Scientist: The site on 5-hydroxyisourate hydrolase mixes greasy side chains with polar and charged ones, so an antibody Fv has to cover it without stranding groups that need water or a hydrogen-bond partner.

The target is: MSATLSSHILDTHLGKPAADVAVTLHRVQDNGVATLLAHGTTNSDGRVTPDAWQFDTAIDSTERQLNIGRYTVTFDTQSYFDAQQLTAFYPQVVIDFVVNDASHYHVPLLLSAHGYSTYRGS

The starting heavy and light chains are: VH: QVQLVQSGAEVKKPGASVKVSCKASGYTFADFFIHWVRQAPGQGLEWMGYILPMLNEIKYNEKFKGKATMTSDTSASTAYMELSSLRSDDTAVYYCARSELFEMFRFDYWGQGTTVTVSS VL: DIVMTQSPSTLSASVGDRVTITCKASQSIEKKVAWYQQKPGKAPKLLISDASTLQSGVPSRFSGSGSGTEFTLTISSLQPDDFATYFCQQTYILPTTFGQGTKLEIK

Here is the predicted structure of the unmutated complex.
């Protein structure tokens, strides 16, 4: 029916999960306009599990899911670095991705103060 | 099944170098960390560093910076560690070990170890 | 670096005994501890992660517990195959570090 999404943040400087990071999910329209879809926060394992997304209740209930389309996931890395009293070179990270079917999608982040990486997880 | 097979034992003189290999099979090599762990005779285990082949991301334990150089060849599913300027206290068994991306230090599979002996 | 201190260094026991090995961390590491078994001439084998999670294929007589700074590995009924050296590992932060080992010998 609809896809599921998880995310995970690893702090590669410390070698540990990045907990309490705010993450937002937007649907991107064909004209490039992004509409807020859901919010999440990484847990103590650094994860946003599929059932942890808090969908925006202003959206029609049939749209409170991951339909086929284009999305961004945005990580609030500024707050994460502020909590560690570090200067954030990356105040946020935005990952643009496409949902093509009703499968599970995993969009992880490997994060440090001076670099980040992502890949399509399985 | 997952397997890590290391190169054979080496005997070296002080000042030489050695390159140990770790060939992986049974999984997608690029997606997992390969760690190197040292065990001196009669001693415990000491983490030396890792490589993540997918990103060519390398992290050394500060103790081994300048001593160890870690590389990988994804087409051969093989990780390497070169030790330079060998001294007698570099005599040890060197293991490679695998971990999953988000279980970074859970070493679920290990190579058989490579004994490096440095003597004059 | 986080120091992991194991006790005892050597433990003599008989088949059928219940044995407990302790590991102390120099600071809180939550539940981020792994335990490994190593036989002479062999690579370490992962037994337990996250203090208490048993690795697939490891016999249920092995169990782990603890949180914060103190952790234990317990073997409920010792078998001949269990005589080995055991290492704890903090998996909490870089650099990961190991305890000095506990040698479990047949009495």
């Amino acid at each position: 029916m609809s896809a599921t999404l998880s995310s995970h943040i690893l702090d590669t400087h410390l070698g540990k999960p990045a907990a309490d990071v705010a993450v937002t999910l937007h649907r991107v329209q064909d004209n490039g306009v992004a509409t807020l879809l859901a919010h999440g926060t990484t847990n103590s394992d650094g994860r946003v599990t599929p059932d942890a997304w808090q969908f925006d209740t202003a959206i029609d209930s049939t749209e409170r899911q991951l339909n086929i389309g284009r999305y961004t996931v945005t990580f609030d890395t500024q707050s994460y670095f502020d909590a560690q009293q570090l200067t954030a070179f990356y105040p946020q990270v935005v990952i643009d991705f496409v949902v093509n079917d009703a499968s599970h999608y995993h969009v992880p982040l490997l994060l440090s103060a001076h670099g980040y990486s992502t890949y399509r997880g399985s | 099944q997952v397997q890590l097979v290391q190169s054979g034992a080496e005997v070296k003189k002080p000042g030489a170098s050695v390159k140990v290999s770790c060939k992986a099979s049974g999984y997608t090599f690029a997606d997992f960390f390969i760690h190197w762990v040292r065990q001196a005779p009669g001693q415990g285990l000491e983490w030396m560093g890792y490589i993540l082949p997918m990103l060519n991301e390398i992290k050394y334990n500060e103790k081994f910076k300048g001593k160890a150089t870690m590389t990988s060849d994804t087409s051969a599913s093989t990780a390497y560690m070169e030790l330079s300027s060998l001294r007698s206290d570099d005599t040890a068994v060197y293991y490679c070990a695998r971990s999953e991306l988000f279980e970074m230090f859970r070493f679920d599979y290990w190579g058989q170890g490579t004994t490096v002996t440095v003597s004059s | 670096d986080i120091v992991m201190t194991q006790s005892p260094s050597t433990l003599s026991a008989s088949v059928g005994d219940r044995v407990t090995i302790t590991c102390k961390a120099s600071q809180s590491i939550e539940k981020k501890v792994a335990w490994y078994q190593q036989k002479p001439g062999k690579a370490p084998k992962l037994l337990i992660s996250d203090a208490s999670t048993l690795q697939s294929g490891v016999p249920s007589r092995f169990s782990g517990s603890g949180s914060g700074t103190e952790f234990t590995l317990t073997i409920s009924s010792l078998q001949p195959d269990d005589f080995a050296t055991y290492f704890c590992q903090q998996t909490y932060i870089l650099p990961t570090t190991f305890g000095q080992g506990t040698k479990l010998e047949i009495k």

Colleague: All structures and outcomes here are model predictions, not measurements. Numbering runs sequentially along each chain, and each round is compared with the parent sequence, the best design so far.

Scientist: What does heavy F102N do in CDR-H3?

Colleague: It ranks lower. Heavy Phe102 lies against target His8, Ile9, Leu10, Pro108 and Leu110, a largely nonpolar stretch of strands. With asparagine, no reliable pose emerges, perhaps because a small amide covers that surface poorly.

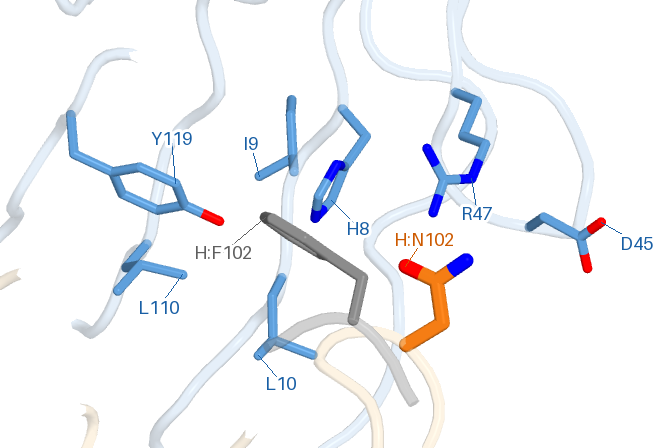
Heavy F102N, old side chain gray and new orange, with target residues in blue, including His8, Ile9, Leu10 and Leu110. These views use one predicted model apiece and draw its polar contacts as dashes; some don't hold up in repeat predictions, and the text doesn't count them.

Scientist: And light Y92I, in CDR-L3?

Colleague: That is predicted to be harmful. Light Tyr92 both rests against target Lys16 and hydrogen-bonds to it. An isoleucine side chain cannot make that bond, a plausible cost, though the variant's placement is uncertain.

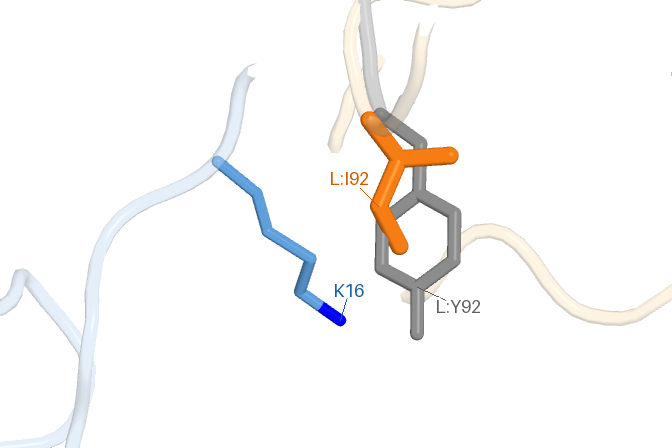
Light Y92I beside target Lys16, with the variant laid onto the earlier design's pose.

Scientist: How about heavy E103G, in CDR-H3?

Colleague: It comes out behind in the prediction. Heavy Glu103 has no consistent target partner and the variant has no dependable pose, so contacts don't explain this. Glycine might make the loop too flexible.

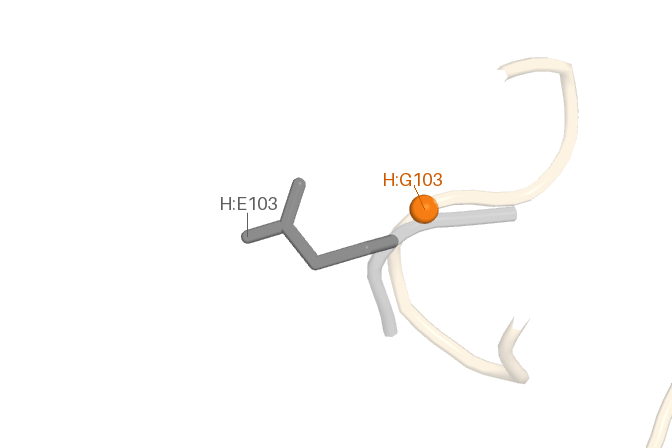
Heavy E103G, with no target residue close enough to be drawn.

Scientist: What about heavy F105L, in the same loop?

Colleague: It ranks higher and becomes the parent sequence. Heavy Phe105 sits against target Gly15, which leucine only grazes, while heavy Glu57 gains a hydrogen bond to target Thr12. Less bulk may let the antibody settle differently.

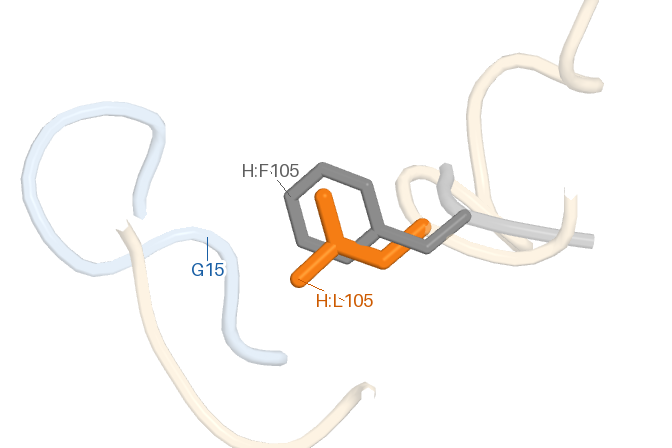
Heavy F105L beside target Gly15.

Scientist: How does light Y92L fare?

Colleague: It ranks lower, so tyrosine stays. Leucine lacks the hydroxyl for bonding to target Lys16, and the complex cannot be placed confidently. Together with the isoleucine round, this suggests that nonpolar bulk alone is insufficient here.

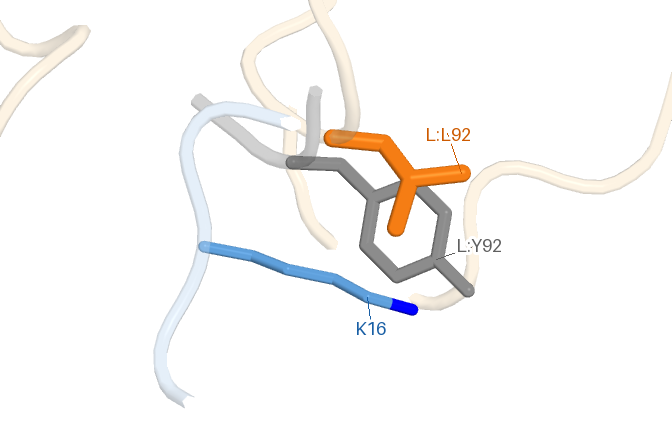
Light Y92L beside target Lys16.

Scientist: And heavy L55F, in CDR-H2?

Colleague: This substitution is predicted to be helpful and is carried forward. In the parent sequence, heavy Leu55 touches just target Ser117. Phenylalanine keeps that contact and reaches target Leu110, Thr118 and Tyr119. The broad ring probably spans the strands and adjoining loop better.

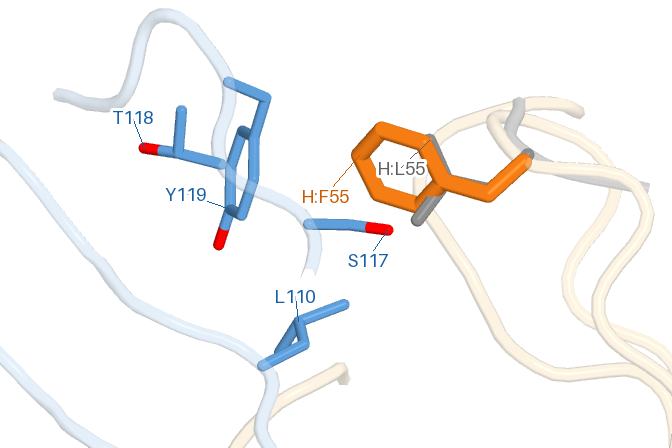
Heavy L55F with target Leu110, Ser117, Thr118 and Tyr119.

Scientist: What happens with heavy L101Y, in CDR-H3?

Colleague: It comes out far behind in the prediction. Heavy Leu101 nestles against target Tyr119, whereas the tyrosine variant has no trustworthy pose. The ring may be too large for the space, or its hydroxyl may be buried without a partner.

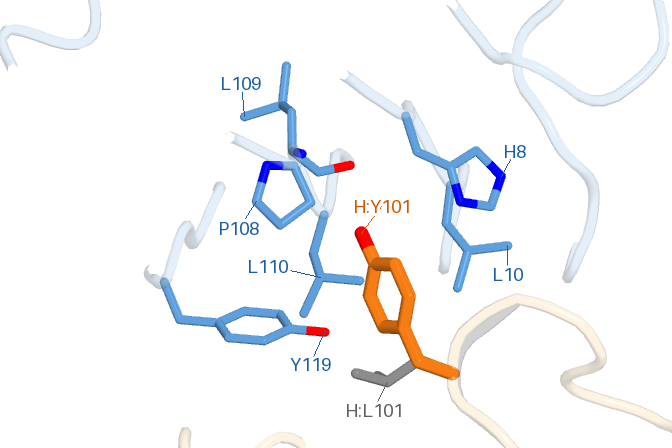
Heavy L101Y with target residues including Leu10, Pro108, Leu110 and Tyr119.

Scientist: And heavy L101I?

Colleague: That ranks higher and joins the parent sequence. Both isomers contact target Tyr119, so the contacts leave the gain unexplained. Isoleucine branches nearer the backbone, which could steady the loop or fit more neatly.

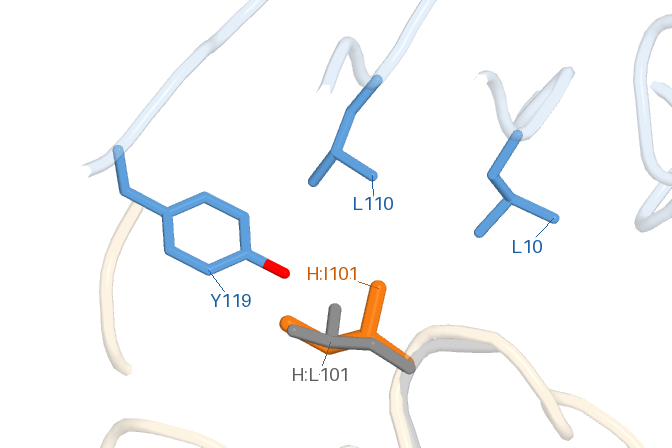
Heavy L101I with target Leu10, Leu110 and Tyr119.

Scientist: What does heavy F55V do?

Colleague: It is predicted to be harmful. Heavy Phe55 now covers target Leu110, Ser117 and Tyr119, and valine retains only Ser117. Light Ile93 also loses touch with target Lys16. Like leucine, valine seems to lack the ring's reach, and phenylalanine stays.

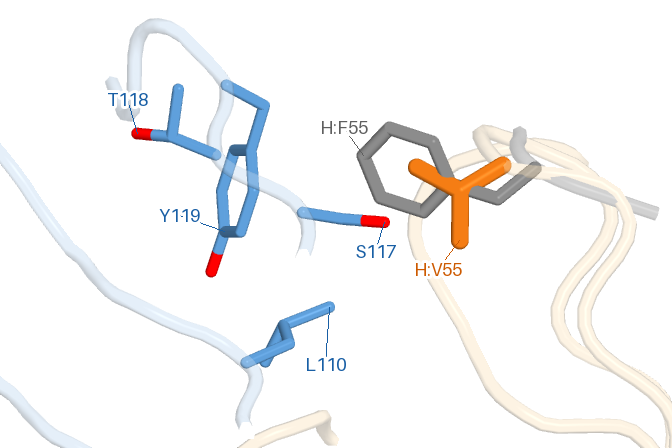
Heavy F55V with target Leu110, Ser117, Thr118 and Tyr119.

Scientist: How about heavy F102L?

Colleague: The variant ranks lower. Heavy Phe102 spans target His8, Ile9, Leu10 and Pro108, while leucine meets only His8. Staying nonpolar apparently does not make up for the lost coverage.

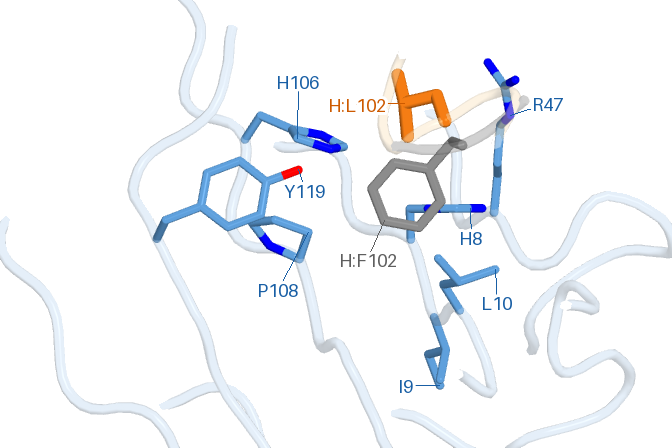
Heavy F102L with target residues including His8, Ile9, Leu10 and Pro108.

Scientist: And heavy E57Y, in CDR-H2?

Colleague: It comes out ahead in the prediction and is kept. Heavy Glu57 touches and hydrogen-bonds to target Thr12. Tyrosine still leans on Thr12, adds target Leu110, and hydrogen-bonds to target Ser117 instead. Nearby, heavy Tyr50 gains a hydrogen bond to the backbone of target Thr12, and heavy Lys59 gains one to target His13. A ring tipped with a hydroxyl likely suits this border between nonpolar and polar surface.

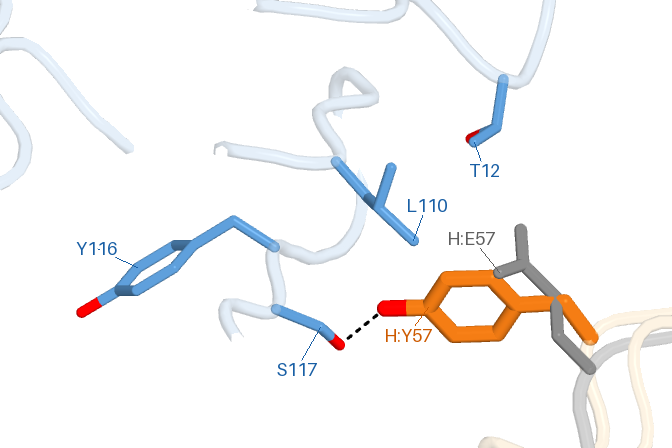
Heavy E57Y with target Thr12, Leu110, Tyr116 and Ser117.

Scientist: What comes of heavy I101V?

Colleague: It is predicted to be harmless, ranking about level, so isoleucine stays. The contact with target Tyr119 gives way to light brushes with target Leu10, Leu110 and Tyr119, while heavy Tyr57 adds packing against target Ser117. Valine shares isoleucine's branching, which may matter more than the missing carbon.

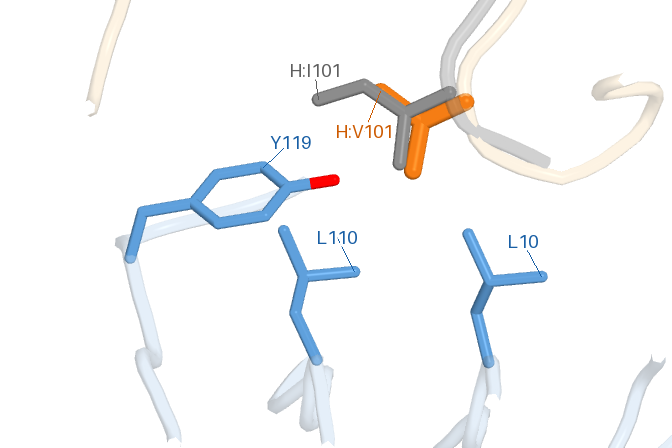
Heavy I101V with target Leu10, Leu110 and Tyr119.

Scientist: And heavy K59N, in CDR-H2?

Colleague: The ranking is about unchanged, and the parent sequence stands. Heavy Lys59 lies along target His13 and hydrogen-bonds to it, whereas asparagine merely skims target Thr12 and His13. That bond may be worth little, as often happens when water competes for the same groups.

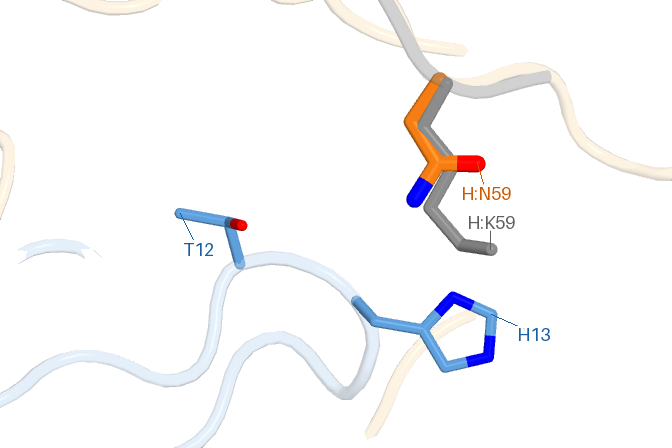
Heavy K59N with target Thr12 and His13.

Scientist: What about heavy F33Y, in CDR-H1?

Colleague: In the prediction it comes out behind. Heavy Phe33 presses against target Leu10, which tyrosine hardly meets. Heavy Ile101 picks up target Leu110, but heavy Tyr57 loses it, and heavy Met104 loses target Leu10. The added hydroxyl may unsettle the packing around these leucines.

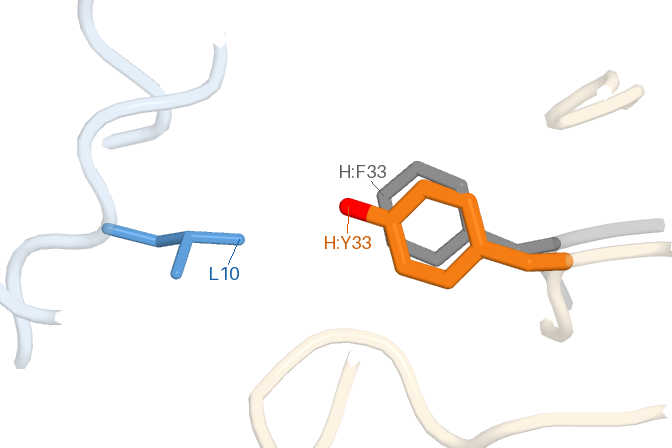
Heavy F33Y beside target Leu10.

Scientist: How does heavy F102T fare?

Colleague: It comes out about even and is not carried forward. Threonine keeps target His8 but gives up target Ile9, Leu10 and Pro108, instead touching and hydrogen-bonding to target Arg47. Heavy Glu103 gains a salt bridge to that arginine, while heavy Lys59 loses its bond to target His13. The new polar contacts may offset the lost ring, a compensation not seen with leucine or asparagine.

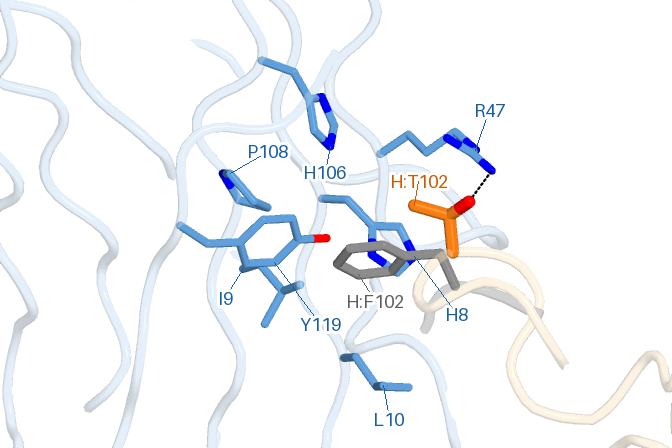
Heavy F102T with target residues including His8, Leu10, Arg47 and Pro108.

Scientist: Which design leads overall?

Colleague: The one carrying heavy L55F+E57Y+L101I+F105L, with the light chain unchanged. It ranks far higher than the start, and its interface is confidently predicted.

Its sequences are: VH: QVQLVQSGAEVKKPGASVKVSCKASGYTFADFFIHWVRQAPGQGLEWMGYILPMFNYIKYNEKFKGKATMTSDTSASTAYMELSSLRSDDTAVYYCARSEIFEMLRFDYWGQGTTVTVSS VL: DIVMTQSPSTLSASVGDRVTITCKASQSIEKKVAWYQQKPGKAPKLLISDASTLQSGVPSRFSGSGSGTEFTLTISSLQPDDFATYFCQQTYILPTTFGQGTKLEIK

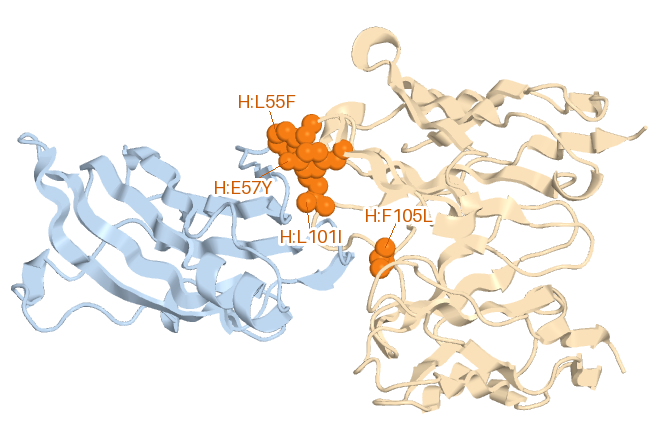
The whole final complex, target pale blue and binder pale orange, with side chains that differ from the start as orange spheres.

Scientist: So what does this target want from a binder?

Colleague: The predictions favor nonpolar cover over target Leu10, Leu110 and Tyr119. That means phenylalanine at heavy 33 and 55, and compact, branched isoleucine or valine at heavy 101. Phenylalanine suits heavy 102, although threonine engaging target Arg47 does about as well.

Where packing and hydrogen bonding meet, they favor tyrosine: heavy Tyr57 toward target Ser117, and light Tyr92 toward target Lys16. Leucine is preferred to phenylalanine at heavy 105, while heavy 59 accepts lysine or asparagine. The modelled interface also includes a backbone hydrogen bond between light Leu94 and target Leu14, a salt bridge between light Lys32 and target Asp45, and a hydrogen bond between heavy Asp31 and target Ser122, though no round tests these.

The predictions disfavor tyrosine at heavy 33 and especially at heavy 101, leucine or valine at heavy 55, asparagine or leucine at heavy 102, glycine at heavy 103, and leucine or isoleucine at light 92.